The target is a DUF4019 domain-containing protein from Acidobacteriota, possibly a single domain of it, and the binder is an antibody Fv with a heavy chain (HC) and a light chain (LC). All structures and binding effects described here come from computation, not from experiment.

Target sequence: MPAGAQTVLDASIEDIDAGRYEKLYQEAADEWRQSATLEQSETTLRTLHEKLGSVRVRDFETAREEQTSTAPIPGHSLIVIYQTSFERGRGMETFTLVEHGGRWYLARYFVSSTALK

Starting design: VH: DVQLQESGPSLVKPSQTLSLTCSVTGDSFFGVFWSWIRKFPGNRLEYMGYVYDDWLTLYNPSLKSRISITRDTSKNQYYLDLNSVTTEDTATYYCANLPRGYWGQGTLVTVSA VL: DIVLTQSPATLSVTPGNSVSLSCRASQSVGTSLHWYQQKSHESPRLLIKAASTRMSGIPSRFSGSGSGTDFTLSINSVETEDFGMYFCQQSKSSPVTFGGGTKLEIK

Predicted structure:
Amino acid sequence: MPAGAQTVLDASIEDIDAGRYEKLYQEAADEWRQSATLEQSETTLRTLHEKLGSVRVRDFETAREEQTSTAPIPGHSLIVIYQTSFERGRGMETFTLVEHGGRWYLARYFVSSTALK
Amino acid sequence: DVQLQESGPSLVKPSQTLSLTCSVTGDSFFGVFWSWIRKFPGNRLEYMGYVYDDWLTLYNPSLKSRISITRDTSKNQYYLDLNSVTTEDTATYYCANLPRGYWGQGTLVTVSA
Amino acid sequence: DIVLTQSPATLSVTPGNSVSLSCRASQSVGTSLHWYQQKSHESPRLLIKAASTRMSGIPSRFSGSGSGTDFTLSINSVETEDFGMYFCQQSKSSPVTFGGGTKLEIK
Repeated sequence: MPAGAQTVLDASIEDIDAGRYEKLYQEAADEWRQSATLEQSETTLRTLHEKLGSVRVRDFETAREEQTSTAPIPGHSLIVIYQTSFERGRGMETFTLVEHGGRWYLARYFVSSTALK
Repeated sequence: DVQLQESGPSLVKPSQTLSLTCSVTGDSFFGVFWSWIRKFPGNRLEYMGYVYDDWLTLYNPSLKSRISITRDTSKNQYYLDLNSVTTEDTATYYCANLPRGYWGQGTLVTVSA
Repeated sequence: DIVLTQSPATLSVTPGNSVSLSCRASQSVGTSLHWYQQKSHESPRLLIKAASTRMSGIPSRFSGSGSGTDFTLSINSVETEDFGMYFCQQSKSSPVTFGGGTKLEIK
């Protein structure tokens, strides 16, 4: 994994785990801010925490680089997947990072879990 | 490019449930916020609410007891159900993704006896 | 709910002249204020996002300004295709709200 992408991933994880949702949003890629408002993002992240609880362990599953010309995240991206145990359930966390102008940004964070339904 | 299309009845009787479908075509982005907005006679716009993925909803408090927005992940569609309608619910209904500026064409629903 | 008050309700203008449309919020929305155009029988069209960011494909004669509670949409040298309704929308606080609109019509 590119060192710049690893740095952004680690910072993003820290912000999520500490509940620093506005910081996460403001530092995210334009693609994230184009798809959601701050309020929508904070509501989603807060509700994830309410339903699932704190992370107990993140088990890295895979990282995959992509180069694509299509929306919603065209260009050079990195998809990182964890199998994550939360206090109240298990889920899969997907981080999508994008490279713009030689710098990396978090473009998407998505959690899949039966505990959310 | 993303396209949205509303479908459903154009006439609903008072006390019934108004049910609409939004069909989404083109590139989709999982975890997107999909909304319903309505425009009353006289050009007043009202935000009704959204669904994110298939589990998180947020509704306008003025509609909370009557509204349901749901998504079928297998069909790239999401739905509006508005219970116990009155003539005051007569409006043009739009499905939309507000942050991206995507709107359907709108469908006029008239509530009349 | 945050109330958005648009003025004037109707604005009559001769093509070629410039106009300004006002949107005032009942409490601060920062820059989370957006502008739409809606012509008869069409869907709203997002013109300006986040107070001042013009959307792709929107003519440069449209511009937005303001923050907090007072916002302005400016149209330089109005063209005949610009006539219609204009709405502001805030996304700072739930629920999302819209202004009552300004009708731009030919003088």

Residues are numbered sequentially along each chain, without an antibody numbering scheme. At the start, CDR-H2 lies along a target helix: HC Y50, Y52, W55 and L56 cover the stretch from target Q40 to K51, while HC D54 forms a salt bridge with target K117. HC F30 and D53 meet the target's strand residues R108 and F110. CDR-H3 and CDR-L3 sit against target residues S35 to E39. Each step is compared with the parent sequence, the best design up to that point.

What happens when HC D54Y in CDR-H2 is combined with HC R100F in CDR-H3?

Prediction: Binding is expected to fall sharply, and the model finds no reliable pose. HC D54 pairs with target K117, and HC R100 rests against target S35. Aromatic rings may suit these polar partners poorly, though either substitution could be responsible.

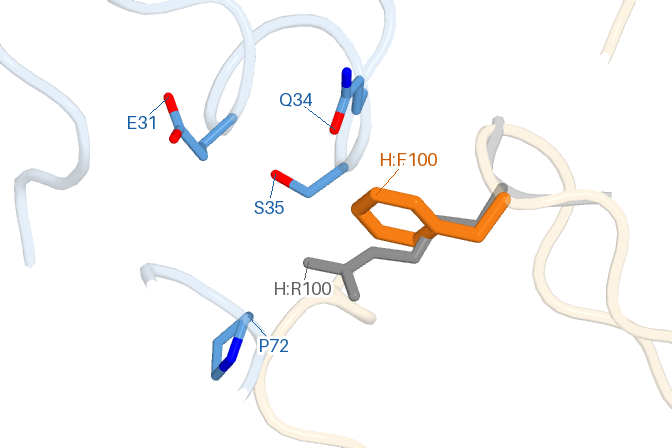
HC R100F overlaid near target E31, Q34, S35 and P72, with the old side chain gray, the new one orange and target residues blue. These views use one predicted model apiece and draw its polar contacts as dashes; the text follows the consensus of the predictions, so the two can differ.

How does LC V96T in CDR-L3 fare?

Prediction: It is predicted to boost binding, and it joins the parent sequence. Neither side chain keeps a consistent contact with the target. Threonine has valine's branched shape but adds a hydroxyl, so the effect may be indirect; the contacts do not explain it.

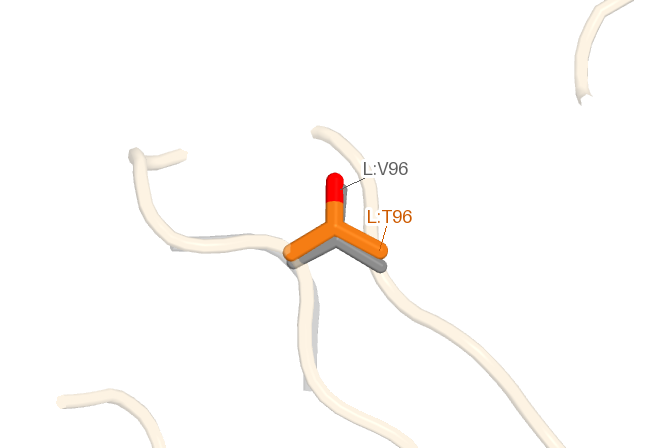
LC V96T, with no target residue near enough to draw.

What about HC F33S in CDR-H1 with HC W55E in CDR-H2?

Prediction: The variant is far less likely to bind, by the model, which cannot place it with confidence. HC F33 covers target A36 and Q40, while HC W55 spreads over target T47, L48, K51 and L116. Serine and glutamate probably cannot replace so much nonpolar surface.

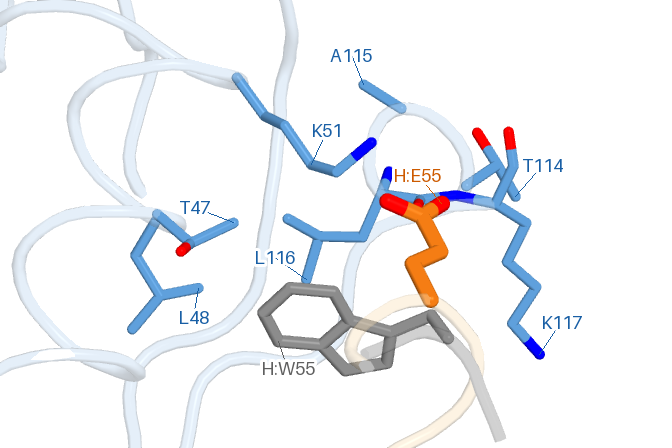
HC W55E overlaid near target T47, L48, K51, L116 and K117.

Does LC S32H in CDR-L1 make a difference?

Prediction: Modelled binding is about the same, so the parent sequence stays. Histidine reaches target L38, whereas serine has no lasting partner. HC L56 gains target T43 and LC S94 gains target E39, but HC F30 leaves target F110 and LC K49 loses a hydrogen bond to the backbone of target Q34. These changes may cancel.

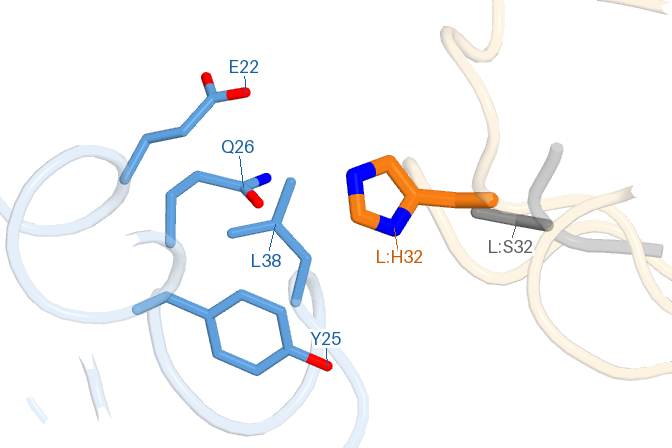
LC S32H beside target E22, Y25, Q26 and L38.

How does the design respond to HC L56Q in CDR-H2?

Prediction: This substitution is predicted to diminish binding greatly, leaving no dependable pose. Leucine lies against target T44 and T47. Threonines are polar but also offer methyl groups, and this part of the helix seems to favor a nonpolar partner over glutamine's amide.

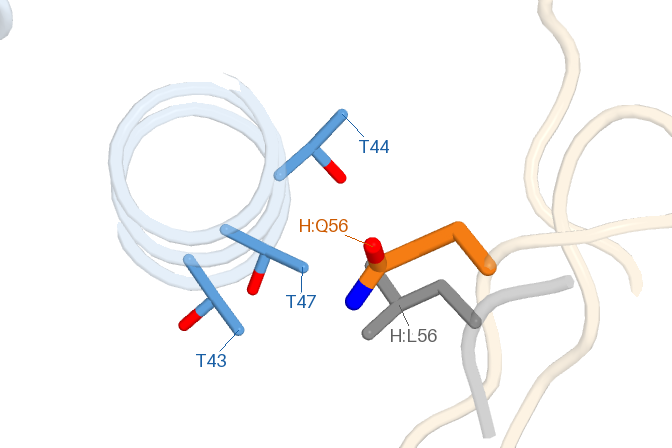
HC L56Q beside target T43, T44 and T47.

What follows from HC D53E and HC L58V, both in CDR-H2?

Prediction: The design is more likely to bind, by the model, and both substitutions are carried forward. Glutamate keeps aspartate's charge and its contact with target F110. Leucine grazes target E39, whereas the smaller valine grazes target T43. HC Y50 gains a hydrogen bond to target E39, HC L56 reaches target T43, and LC S94 meets target E39. The loop may fit the helix better, but neither substitution can be credited alone.

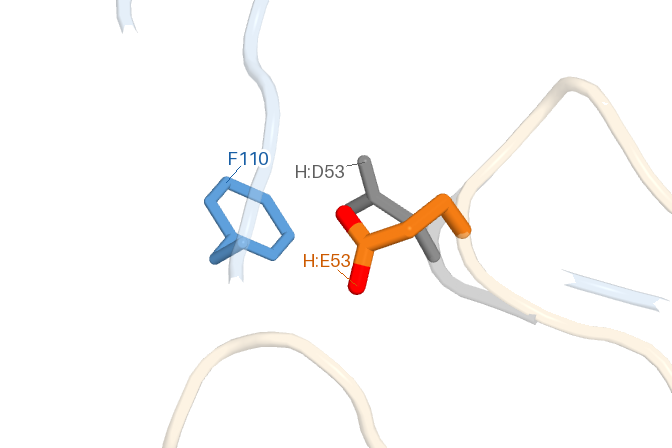
HC D53E beside target F110.

What does HC Y50N in CDR-H2 do?

Prediction: A large drop in binding is expected. Tyrosine leans on target Q40 and hydrogen-bonds to target E39. The shorter asparagine only brushes Q40, and HC L56 loses target T43. Hydrogen-bonding ability seems insufficient without tyrosine's reach and ring.

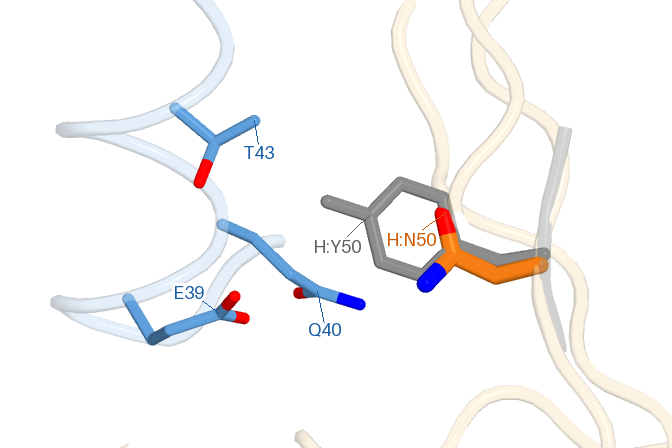
HC Y50N beside target E39, Q40 and T43.

And LC S94R in CDR-L3?

Prediction: Computed binding hardly changes, and the substitution is not kept. Arginine retains serine's contact with target E39 and adds a salt bridge to it. However, it also approaches the positively charged target R46, and HC F30 loses its backbone hydrogen bond to target R108. These costs may offset the new charge pair.

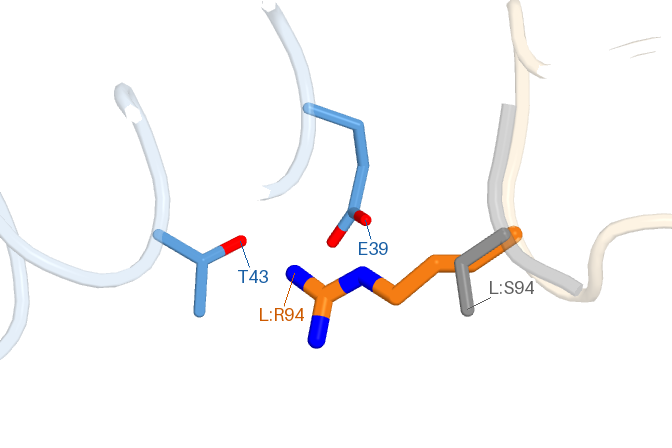
LC S94R beside target E39 and T43.

How do HC F33M in CDR-H1 and HC W55S in CDR-H2 fare together?

Prediction: They are predicted to diminish binding severely, with no trustworthy pose. Methionine is nonpolar but lacks the flat ring that covers target A36 and Q40. Serine is probably too small for tryptophan's patch around target L48 and L116. Their separate costs are unknown.

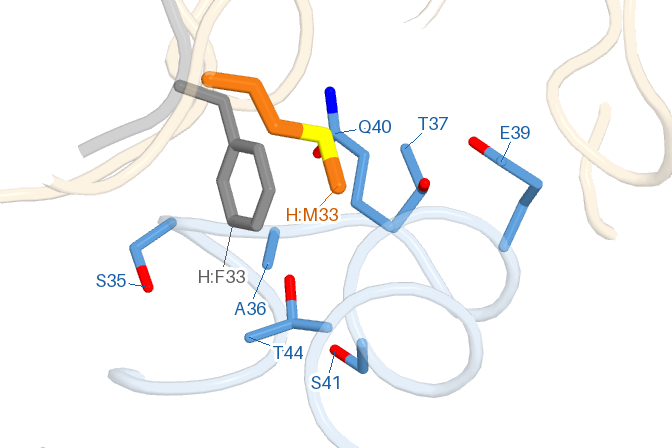
HC F33M overlaid near target A36, T37, Q40 and T44.

What comes of HC Y52I in CDR-H2 with LC S91D in CDR-L3?

Prediction: The variant is less likely to bind, by the model, and it docks differently. HC Y52 touches target T44 and LC S91 touches target T37 in the parent sequence. Now isoleucine meets target I79 and aspartate hydrogen-bonds to target T62. Losing the ring, adding the charge, or both may disfavor the original site.

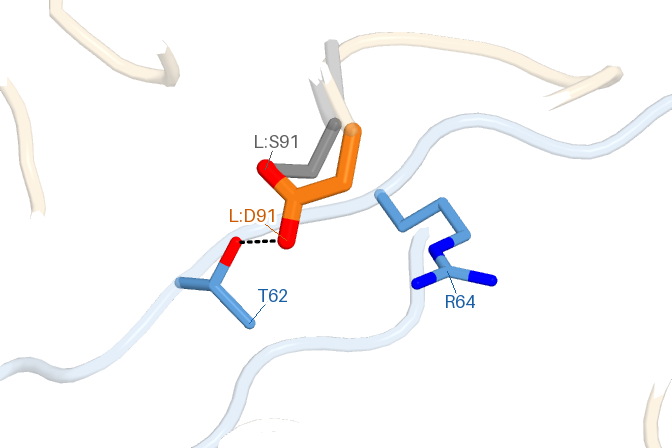
LC S91D near target T62 and R64, with the old binder overlaid on the new pose.

What is the effect of HC D27E and HC F29M in CDR-H1?

Prediction: Expected binding stays roughly level, and the parent sequence is retained. HC D27 skims target A71 and HC F29 rests on target P72, but neither replacement holds a contact. HC F30 loses its backbone hydrogen bond to target R108 and its contact with target F110, while HC R100 gains a hydrogen bond to target S35. This edge of the interface appears tolerant.

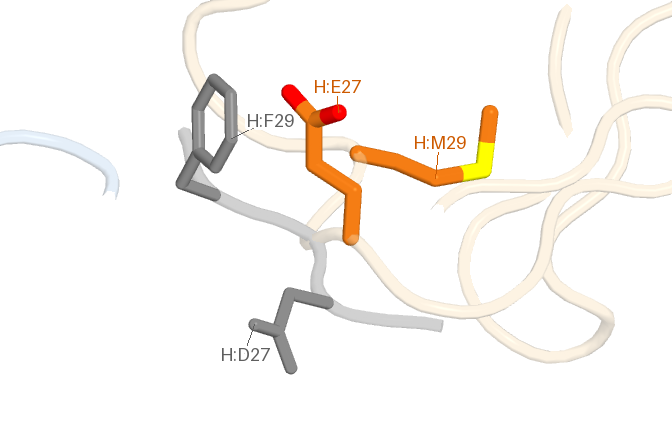
HC D27E and F29M, with no target residue near enough to draw.

What if HC V32Q in CDR-H1 accompanies LC S32H in CDR-L1?

Prediction: The pair is predicted to boost binding, and both enter the parent sequence. Neither original residue has a persistent target contact. Glutamine now lightly touches target S35, and histidine again reaches target L38. LC S32H alone was neutral on an earlier parent sequence, so the gain may come from the glutamine, the combination or the changed background.

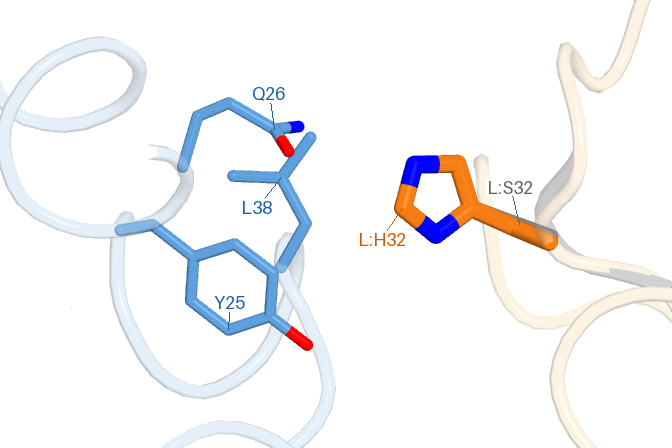
LC S32H beside target Y25, Q26 and L38.

How about HC D54G in CDR-H2 with LC S91E in CDR-L3?

Prediction: Modelled binding declines. HC position 54 only grazes target K117 before and after, and glutamate keeps serine's contact with target T37. HC P99 gains T37, while LC K49 loses its hydrogen bond to the backbone of target Q34. Glycine may loosen the loop, or an acid may be unwelcome at LC 91; the contacts do not settle it.

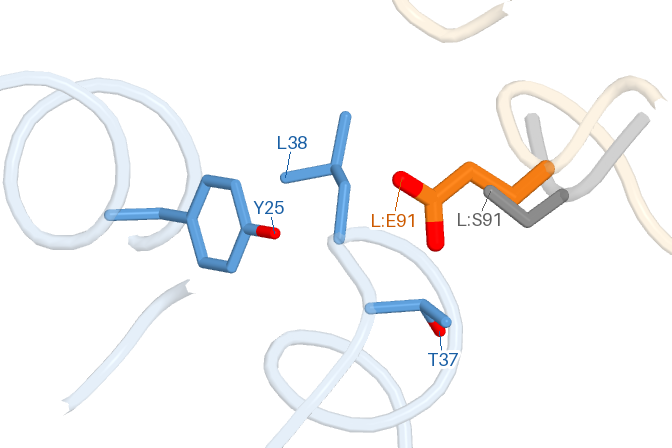
LC S91E beside target Y25, T37 and L38.

What results from HC Y52T in CDR-H2 and HC R100H in CDR-H3?

Prediction: Binding is much less likely, by the model, and the pose shifts. Histidine keeps arginine's contact with target S35, but threonine scarcely reaches target T44, where tyrosine rested. HC W55 loses target T47, L48 and K51. Gains elsewhere, including a salt bridge from HC E53 to target R108, apparently cannot make up for the weakened helix contacts.

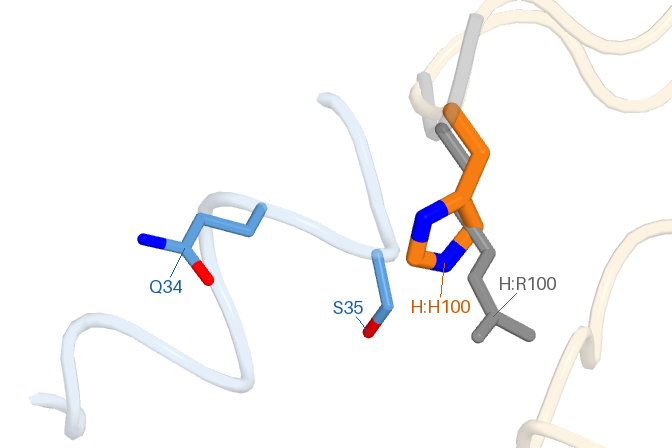
HC R100H beside target Q34 and S35.

What do HC F30Y in CDR-H1 and LC S91P in CDR-L3 do?

Prediction: Computed binding is essentially unchanged, and neither is adopted. Tyrosine merely brushes target R108, giving up phenylalanine's backbone hydrogen bond there and its contact with target F110. Proline trades serine's contact with target T37 for glancing ones with T37 and E39. The lost contacts seem dispensable in this combination.

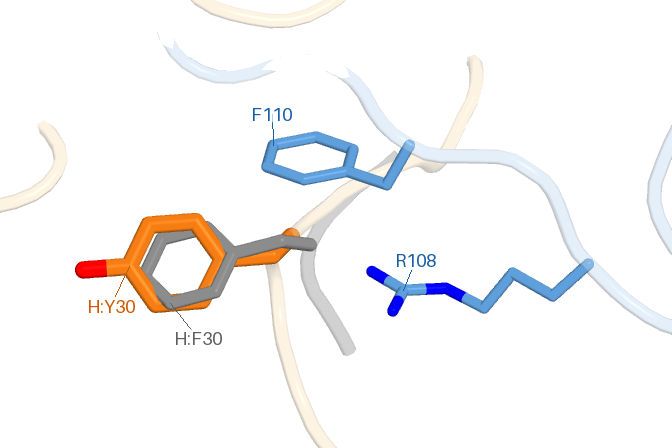
HC F30Y beside target R108 and F110.

How does the design take HC Y50H and HC Y52H in CDR-H2?

Prediction: A steep loss of binding is predicted. HC H50 still meets target Q40, but HC H52 loses target T44, and HC W55 leaves target T47, K51 and L116. New contacts, such as HC L56 with target K51, do not compensate. The smaller, more polar rings may fail to hold the loop in place along the helix.

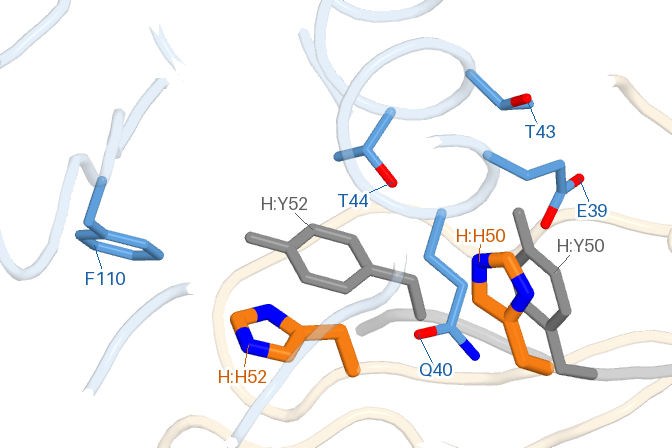
HC Y50H and Y52H beside target E39, Q40, T43, T44 and F110.

What about HC E53Q in CDR-H2 with HC P99F in CDR-H3?

Prediction: Together they are expected to diminish binding greatly. Glutamine keeps glutamate's contact with target F110, and phenylalanine extends proline's footprint on target S35 and A36 to Q34 and T37. Broader contact thus leaves the loss unexplained. Crowding, a less rigid CDR-H3 or the missing negative charge could each contribute.

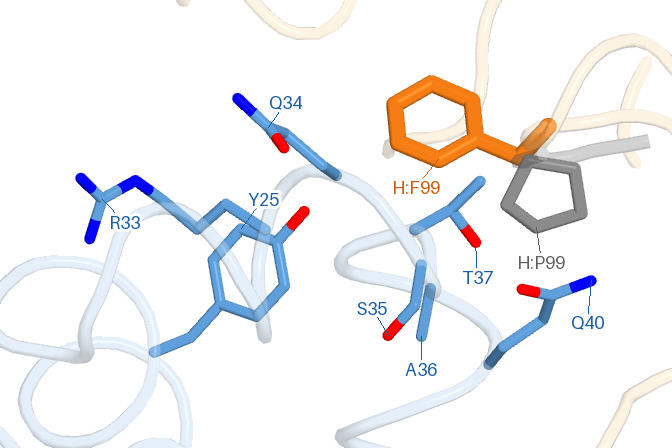
HC P99F beside target Q34, S35, A36 and T37.

What does HC W55E in CDR-H2 do by itself?

Prediction: It makes binding less likely, by the model, and is not kept. Glutamate abandons tryptophan's patch of target T47, L48, K51 and L116 and touches target F110 instead. HC L56 and LC K49 also lose contacts, though CDR-H1 gains some. Even with target K51 nearby, a broad ring seems to suit this patch better than a negative charge.

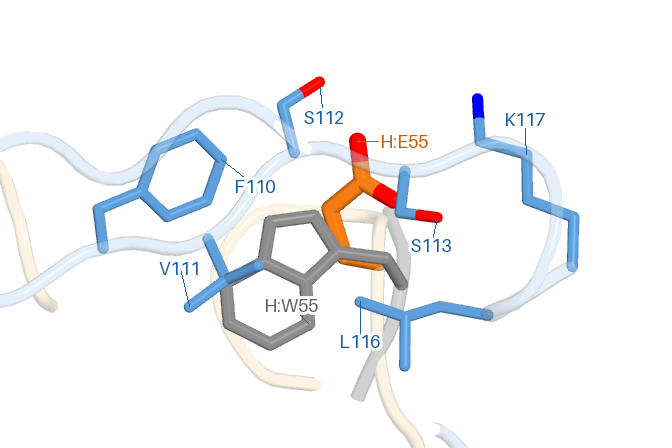
HC W55E near target F110, L116 and K117, with the old binder overlaid on the new pose.

The best design overall carries HC V32Q, D53E and L58V with LC S32H and V96T. It is predicted to bind far better than the starting design, with a confidently modelled interface.

Final design: VH: DVQLQESGPSLVKPSQTLSLTCSVTGDSFFGQFWSWIRKFPGNRLEYMGYVYEDWLTVYNPSLKSRISITRDTSKNQYYLDLNSVTTEDTATYYCANLPRGYWGQGTLVTVSA VL: DIVLTQSPATLSVTPGNSVSLSCRASQSVGTHLHWYQQKSHESPRLLIKAASTRMSGIPSRFSGSGSGTDFTLSINSVETEDFGMYFCQQSKSSPTTFGGGTKLEIK

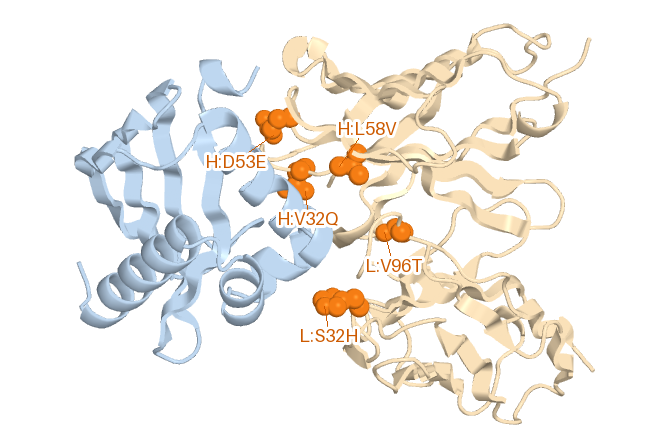
The final complex, with the target pale blue, the binder pale orange and side chains that differ from the start as orange spheres.

Against this target, the predictions favor aromatic and nonpolar side chains along the helix from Q40 to K51. The clearest cases, each tested singly, are HC Y50 against target Q40, HC W55 over target T47, L48, K51 and L116, and HC L56 against target T43, T44 and T47. HC F33 at target A36 and Q40, HC Y52 at target T44 and the compact HC P99 at target S35 and A36 also look worth keeping, as do HC D54 and R100, though all were changed only in pairs.

Around this core, the predictions favor modest changes: glutamate at HC 53 beside target F110, valine at HC 58, glutamine at HC 32 near target S35, histidine at LC 32 against target L38, and threonine at LC 96. HC 27, 29 and 30 and LC 94 appear more forgiving. The model disfavors shrinking the central rings, making HC 55 or 56 polar and, less certainly, placing an acid at LC 91. An added contact or salt bridge does not by itself ensure better predicted binding.